A phenylalanine in a loop, beside a run of largely nonpolar strand residues, marks the site considered here on a putative regulatory, ligand-binding protein from Geoglobus. The binder is a helical minibinder of 63 residues. All structures and binding outcomes that follow are computed, not measured.

Target sequence: MVRFIGMEGIGTKYELETASGDKIAVIFLLNKRVQLYIQEKSCGKPCSVELTDSEAKRLATVLSGAPVEKEKESIEVDFMGIPDLTVAMHTYTVGKNLAGKTIEELAIRKRTGVNIVAVSRKGHTIISPPPHFIFEEGDMIVVIGDKDQIKKFEEEILGI

Starting binder sequence: SEEEERRAEIKLQILIRALEILADQYKSPQIVSEAFEHFLPHLAPSKRRRAFRAAERIVRRLQ

This is the structural model for those sequences.
Amino acid sequence: MVRFIGMEGIGTKYELETASGDKIAVIFLLNKRVQLYIQEKSCGKPCSVELTDSEAKRLATVLSGAPVEKEKESIEVDFMGIPDLTVAMHTYTVGKNLAGKTIEELAIRKRTGVNIVAVSRKGHTIISPPPHFIFEEGDMIVVIGDKDQIKKFEEEILGI
Amino acid sequence: SEEEERRAEIKLQILIRALEILADQYKSPQIVSEAFEHFLPHLAPSKRRRAFRAAERIVRRLQ
């Protein structure tokens, strides 16, 4: 069972006990770092690591049993003089939920604001694929958008 | 190698397209220039001259 514990001035702690009697705690710090503590039932001292936000998200995907796509190189740009604007370019692999659908049919730009920069299929890359392009499972897509647009694309189009 | 050269060329084209998209969306030479500075380290050295020329052309169209 997972328990949620607020720690004022520090962050939020989640803890659980495994069926074998081991303990796991996750602490989300206010500075976006994540600490992971593991204590085996027979050990006196817990082991810990500190993860970046990105590392913690990747670990969560693995733990959920969802297909884990190895995150390709991503580029993020924070613009001076424009607070809270971060533009990112990410690569995703197309799964079954997008296969057989077109860019136009999914209304990706309209629904999310995200632009598809390129699609790669079996080593062949198409820059600025046309609206009638039909996705196939295993296609790799490169997208660009701000933080909110990327989040919306992931949730509403990719379902992740 | 030939495969490395092909991948470097594709990466150049992707990054140039990304700059064009940012230029169209934000209409700001400053945003395009800052994005280019972040893109540059991801390019093979042999592609950087062409990337500079492309970025300069895109920025100039906005001014």
């Amino acid at each position: 069972m997972v328990r949620f514990i607020g720690m004022e001035g520090i962050g939020t702690k989640y803890e659980l006990e495994t069926a074998s009697g081991d303990k796991i705690a996750v602490i989300f710090l206010l500075n976006k770092r994540v600490q992971l503590y593991i204590q085996e039932k027979s050990c006196g001292k817990p082991c810990s690591v500190e993860l970046t936000d990105s590392e913690a998200k990747r670990l969560a995907t693995v733990l959920s049993g969802a297909p884990v796509e190895k995150e390709k190189e991503s580029i993020e740009v924070d613009f001076m003089g424009i607070p809270d604007l971060t533009v990112a370019m990410h690569t995703y692999t197309v799964g079954k939920n997008l296969a057989g659908k077109t860019i136009e049919e999914l209304a990706i730009r309209k629904r999310t604001g995200v632009n598809i920069v390129a699609v790669s299929r079996k080593g062949h890359t198409i820059i600025s694929p046309p609206p009638h392009f039909i996705f196939e499972e295993g296609d790799m897509i490169v997208v660009i958008g701000d933080k909110d647009q990327i989040k919306k694309f992931e949730e509403e189009i990719l379902g992740i | 190698s030939e495969e490395e050269e092909r991948r470097a060329e594709i990466k150049l084209q992707i990054l140039i397209r990304a700059l064009e998209i940012l230029a169209d969306q934000y209409k700001s030479p400053q945003i395009v220039s800052e994005a280019f500075e972040h893109f540059l380290p991801h390019l093979a050295p042999s592609k950087r001259r062409r990337a500079f020329r492309a970025a300069e052309r895109i920025v100039r169209r906005l001014q």

In the starting model, binder helix 1 lies across the target's strands, while helix 2 meets target Ile75, Val77 and the loop bearing Phe79. Each variant is made from, and compared with, the best binder so far, called the working design. Residues belong to the binder unless assigned to the target.

For the binder carrying p.Ile31Leu + p.Glu34Ile, predicted association is disfavored relative to the starting design. Both helix 2 positions still touch target Phe79, but residue 31 loses target Ile82, and residue 34 loses its hydrogen bond to the backbone of target Met80. An isoleucine side chain cannot form that bond, a plausible cost, although the swaps are not separated.

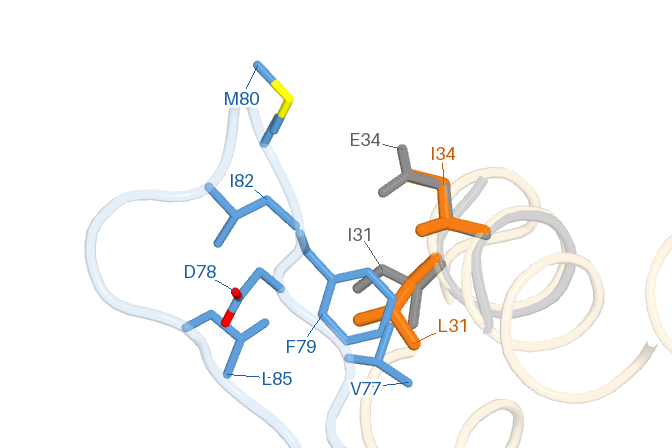
The p.Ile31Leu + p.Glu34Ile swaps, with old side chains in gray, new ones in orange and target residues, including Phe79, Met80 and Ile82, in blue. In every panel, a dashed line is a polar contact in that particular model; some don't hold up in repeat predictions, and the text doesn't count them.

The predicted outcome of p.Ile10Ala is a gain of affinity, and this variant becomes the working design. Alanine keeps the helix 1 contact with target Thr125, which Ile14, one turn along, now reaches too. Removing a bulky branched side chain may let the helix settle closer to the strand.

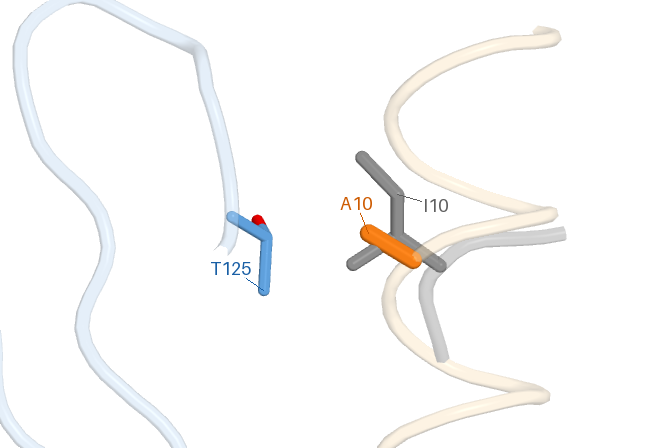
The p.Ile10Ala swap beside target Thr125.

With p.Leu22Val + p.Glu34Ala, modelled binding is far looser. Leu22 in helix 1 rests against target Val87 and Ile144, which the shorter valine scarcely reaches. Ala34 stays on target Phe79 but gives up the backbone hydrogen bond, and Ala35 loses its contact with that ring. Either swap could contribute.

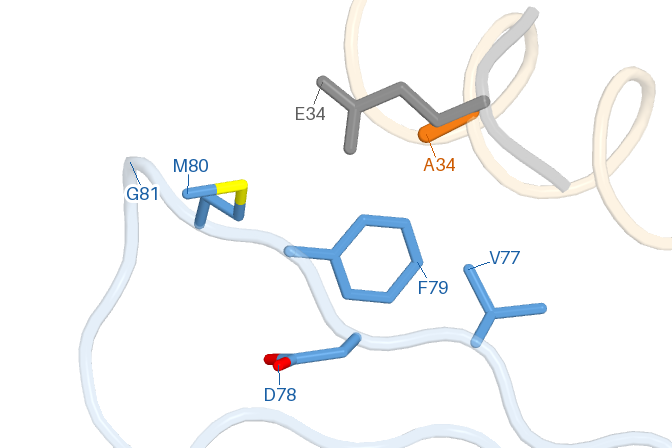
The p.Glu34Ala swap near target Phe79, Met80 and Gly81.

Association is computed to be strongly disfavored for p.Ile21Phe + p.Gln30Glu. Ile21 sits against target Asn115, Val117 and Ile144, whereas phenylalanine leaves target Val117 and reaches target Arg109 and Gly145. Gln25 and Tyr26 gain hydrogen bonds to target Gln149 and Asp146, respectively, but Ile14 loses target Thr125. Residue 30 has no lasting contact in either form, so an oversized ring disturbing helix 1 is the likelier cause.

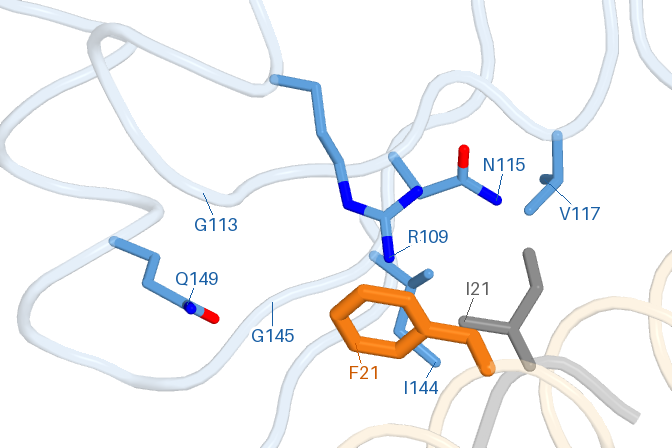
The p.Ile21Phe swap among target Arg109, Asn115, Val117 and Ile144.

For p.Arg17Phe, the prediction is a large loss of affinity. Arg17 in helix 1 lies along target Val117 and Ile127 and hydrogen bonds to target Ser128. Phenylalanine touches these residues without making the bond, and Ile21 loses target Val117. The position appears to suit a long side chain with a polar tip.

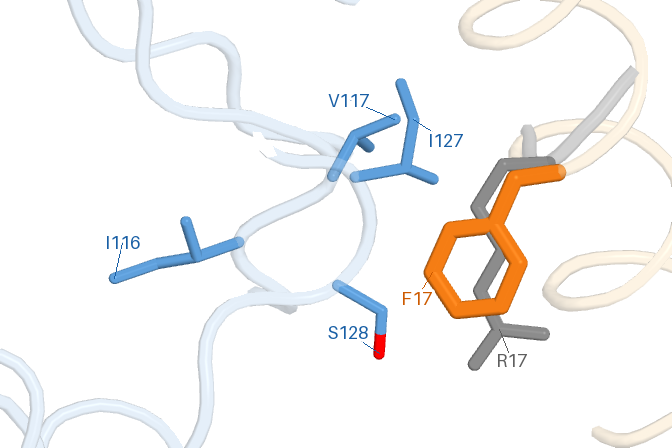
The p.Arg17Phe swap with target Val117, Ile127 and Ser128.

The p.Ile14Asn variant is expected to bind far more loosely. Ile14 occupies a mostly nonpolar patch formed by target Met89, Ala118, Thr125 and Val142, and with asparagine the binder cannot be placed reliably. Burying a polar amide there would probably cost hydration with little in return.

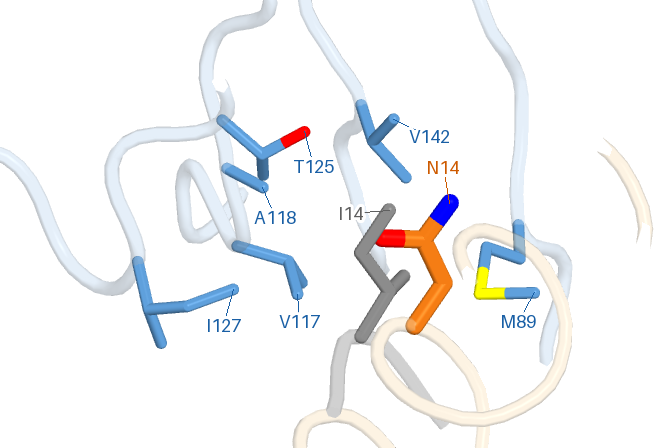
The p.Ile14Asn swap with target Met89, Ala118, Thr125 and Val142.

For p.His42Phe, predicted association is disfavored relative to the working design. His42 in helix 2 leans on target Ile75, while phenylalanine finds no stable partner. Greater hydrophobicity seems of little use when the new ring does not stay against the target.

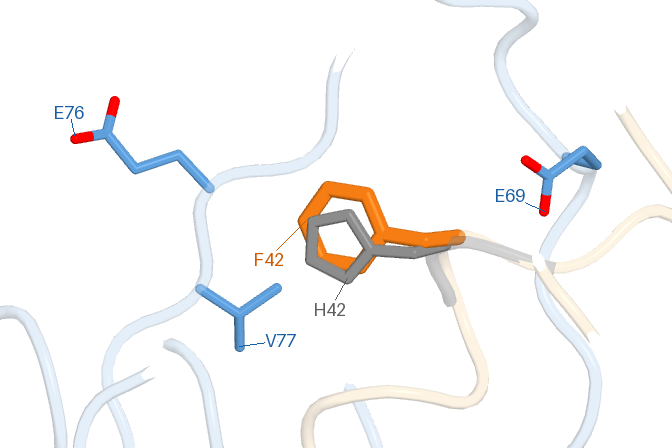
The p.His42Phe swap, with the old binder laid onto the new pose, near target Glu69, Glu76 and Val77.

The predicted outcome of p.Arg7Glu + p.Ile31Val is a gain of affinity, and both swaps are carried forward. Valine retains target Phe79 and releases target Ile82, so the latter contact appears dispensable. Residue 7 reverses its charge without steadily touching the target. The contacts neither explain the gain nor assign it to one swap.

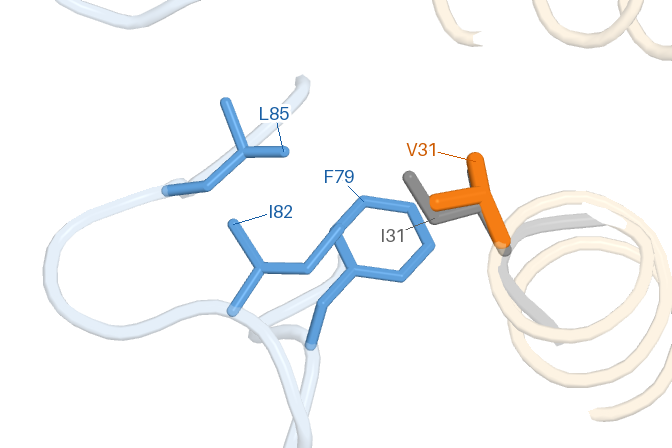
The p.Ile31Val swap with target Phe79, Ile82 and Leu85.

With p.Val31Lys, modelled binding is looser. Lysine leaves target Phe79 for target Asp84, and the binder shifts. Ile14, Glu34 and His38 pick up target Ile75, Ile82 and Phe79, respectively, but Leu22 loses target Val87, and Glu34 loses both the ring and its backbone hydrogen bond. A compact nonpolar residue at 31 seems to hold the helices in better register.

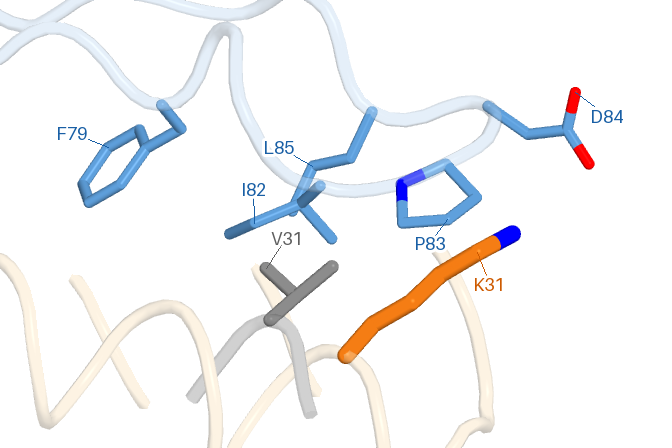
The p.Val31Lys swap with target Phe79, Ile82 and Asp84.

Association is computed to be disfavored for p.Ala10Ile + p.Ala55Arg. The restored isoleucine touches target Thr125, but Ile14 no longer does, and residue 55 in helix 3 has no persistent contact before or after. This mirrors the earlier result at position 10, although an effect of Arg55 cannot be excluded.

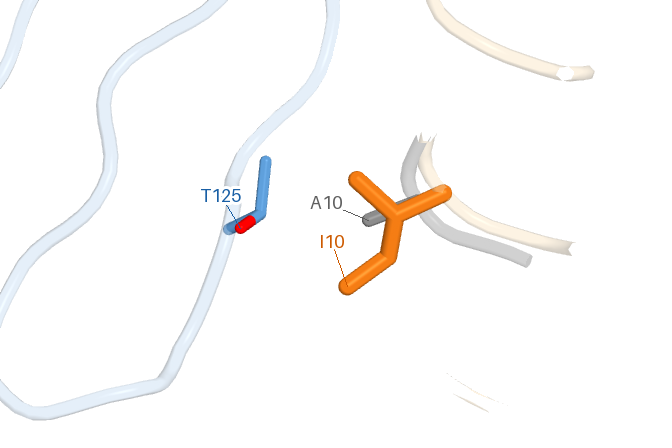
The p.Ala10Ile swap beside target Thr125.

For p.Arg6Thr + p.Tyr26Ile, the prediction is a large loss of affinity. The swaps lie at opposite ends of helix 1. Threonine loses the arginine's hydrogen bond to the backbone of target Gly123. Tyr26 covers target Leu85 and Val87 with its broad ring, whereas isoleucine only grazes the leucine.

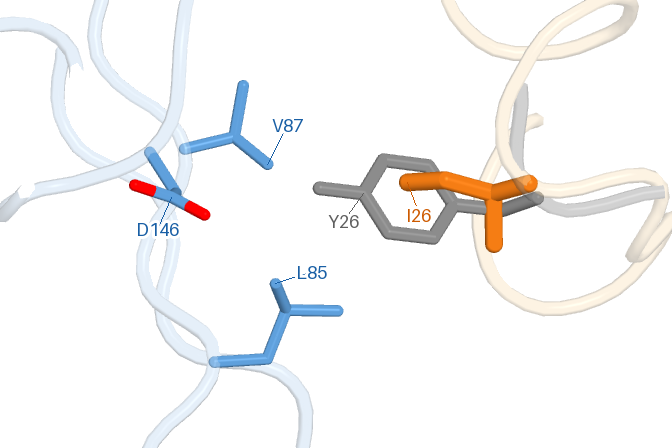
The p.Tyr26Ile swap with target Leu85, Val87 and Asp146.

The p.Arg6Glu + p.Tyr26Ile variant is expected to bind far more loosely. Glu6 only brushes target Gly123 and His124, Ile26 makes marginal contact with target Leu85 and Val87, and Ile21 loses target Val117. The shared removal of tyrosine is a plausible cause, but both variants also lose the hydrogen bond from Arg6.

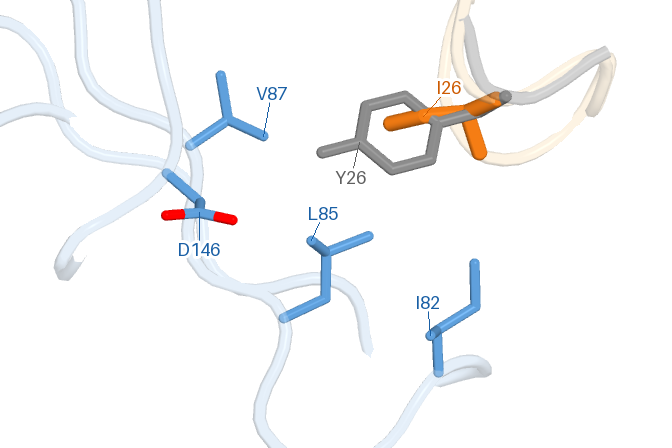
The p.Tyr26Ile swap with target Ile82, Leu85, Val87 and Asp146.

For p.Lys27Gly, predicted association is on par with the working design, which stays unchanged. Neither side chain engages the target from this binder loop, consistent with a position that tolerates lost charge and added flexibility.

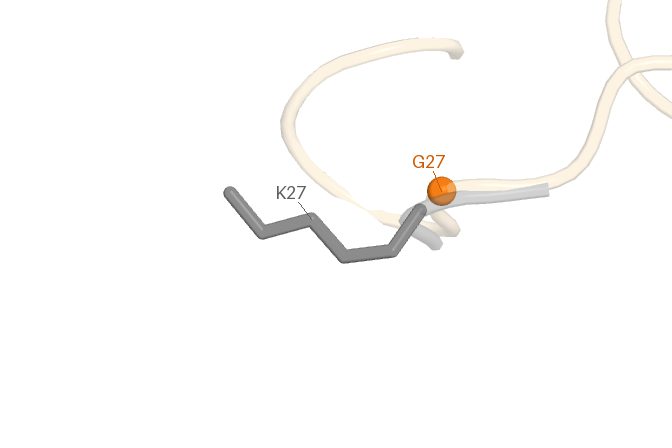
The p.Lys27Gly swap, with no target residue near enough to be drawn.

The predicted outcome of p.Ile21Met + p.His38Ile is a large loss of affinity. Methionine keeps target Asn115 and Val117 but loses target Ile144, and the salt bridge from Lys11 to target Glu73 disappears. Residue 38 still meets target Val77. The contacts point toward a preference for branched isoleucine at 21, though the swaps are not isolated.

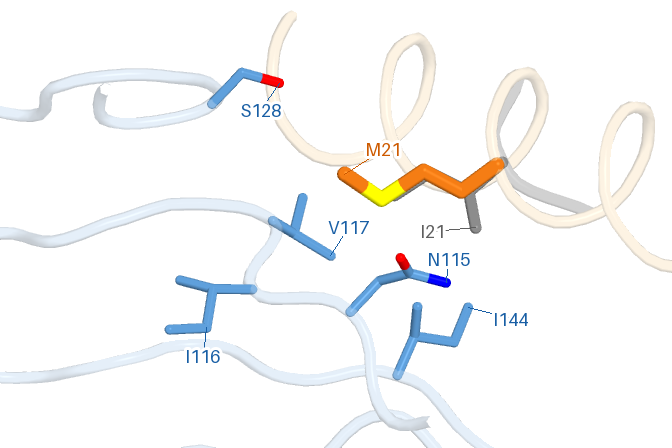
The p.Ile21Met swap with target Asn115, Val117 and Ile144.

With p.Ala18Leu + p.Leu22Pro, modelled binding is far looser, and no dependable binding geometry emerges. Ala18 lies at the edge of contact with target Met89, Val117 and Ile144, where leucine may not fit. Proline removes the leucine that meets target Val87 and Ile144 and, lacking a backbone amide hydrogen, probably distorts helix 1.

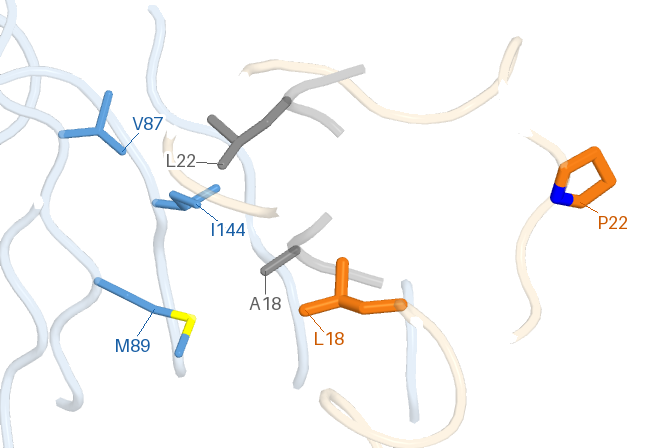
The p.Ala18Leu + p.Leu22Pro variant laid onto the earlier design's pose, with target Val87, Met89 and Ile144.

Association is computed to be favored for p.Leu15Ala + p.Arg48Glu, and both swaps enter the working design. Alanine gives up the leucine's contact with target Met89, which Phe39 of helix 2 now reaches, perhaps through the vacated space. The Lys11 salt bridge to target Glu73 is lost and so appears inessential. Residue 48 in helix 3 has no steady partner, but its charge reversal may contribute.

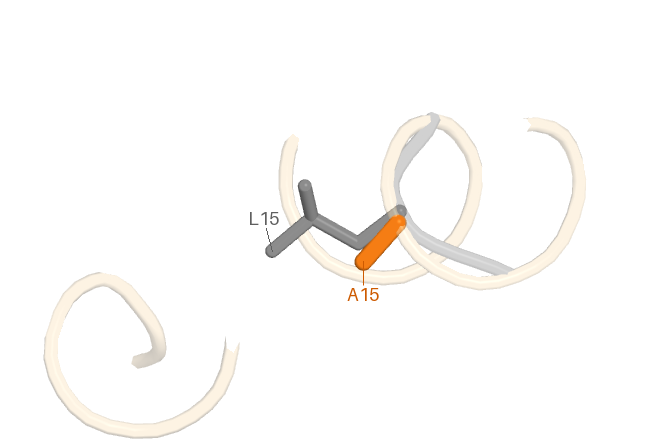
The p.Leu15Ala swap, with the old binder laid onto the new pose and no target residue near enough to be drawn.

For p.Ile21Ser + p.Pro41Thr, the prediction is a large loss of affinity. Serine hydrogen bonds to target Asn115 but abandons target Val117 and Ile144, while Ile14 loses target Thr125 and Phe39 loses target Met89. Residue 41 has no lasting contact in either form. A polar bond at 21 seems a poor substitute for nonpolar packing.

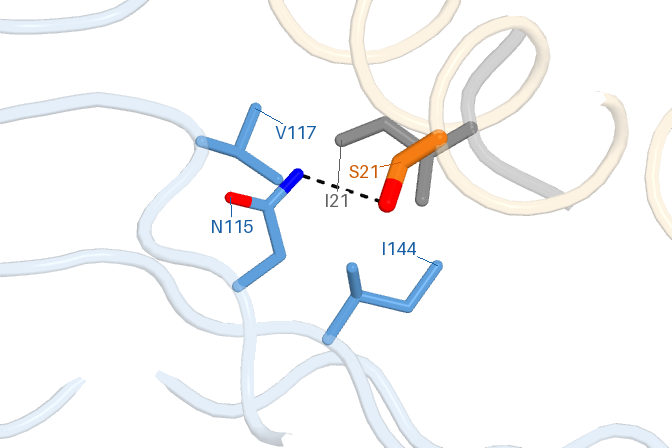
The p.Ile21Ser swap with target Asn115, Val117 and Ile144.

The p.Arg6Val + p.His38Gln variant is expected to bind about as tightly as the working design and is not adopted. Glutamine preserves the contact with target Val77, while valine loses the hydrogen bond to target Gly123. That bond thus seems to matter little, which implicates p.Tyr26Ile in the earlier paired losses.

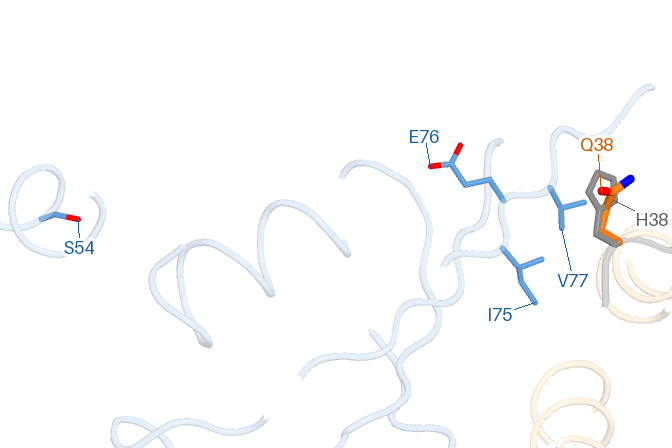
The p.His38Gln swap with target Ile75, Glu76 and Val77.

For p.Lys27Gly + p.Glu34Gln, predicted association is on par with the working design, which is retained. Residue 27 again makes no steady contact. Like glutamate, Gln34 lies against target Phe79 and Met80 and bonds to the latter's backbone, suggesting that hydrogen bonding matters more here than charge.

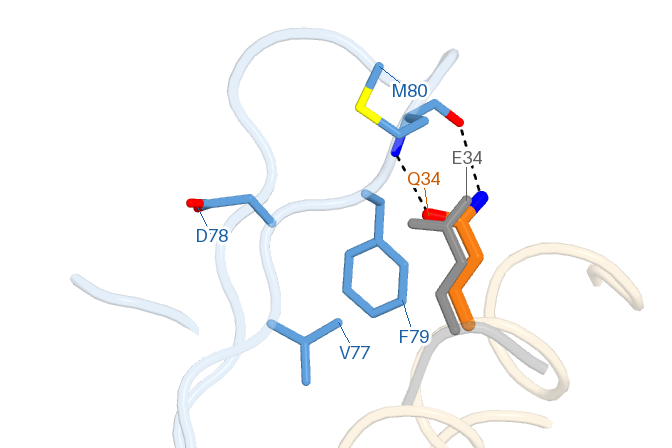
The p.Glu34Gln swap with target Asp78, Phe79 and Met80.

The best design overall carries p.Arg7Glu + p.Ile10Ala + p.Leu15Ala + p.Ile31Val + p.Arg48Glu. It is predicted to bind far better than the starting design, with a confidently modelled interface.

Final binder sequence: SEEEEREAEAKLQIAIRALEILADQYKSPQVVSEAFEHFLPHLAPSKERRAFRAAERIVRRLQ

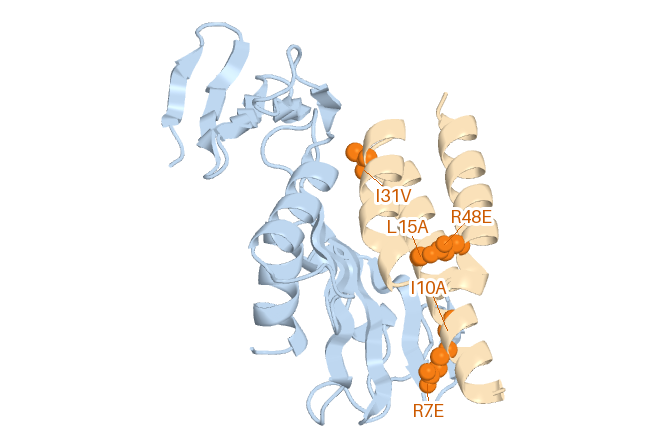
The whole final complex, with the target in pale blue, the binder in pale orange and side chains that differ from the start as orange spheres.

The predictions favor a binder whose first helix presents a closely fitted nonpolar face to the target's strands: Ile14 on the patch around target Met89 and Val142, Ile21 and Leu22 around target Ile144, and Tyr26 over target Leu85 and Val87. Arg17 adds both packing and a hydrogen bond to target Ser128. Beside this face, alanine is preferred at 10 and, less certainly, at 15. On helix 2, the favored arrangement places a compact nonpolar residue at 31 against target Phe79, glutamate or glutamine at 34 toward the backbone of target Met80, and Phe39 and His42 on target Ile75. Positions 6 and 27 appear tolerant, and 38 accepts glutamine. The predictions argue against asparagine at 14, phenylalanine at 17 or 42, and lysine at 31. On the evidence of paired swaps, they also discourage reshaping Ile21, shortening Leu22 or Tyr26, and combining bulk at 18 with proline at 22.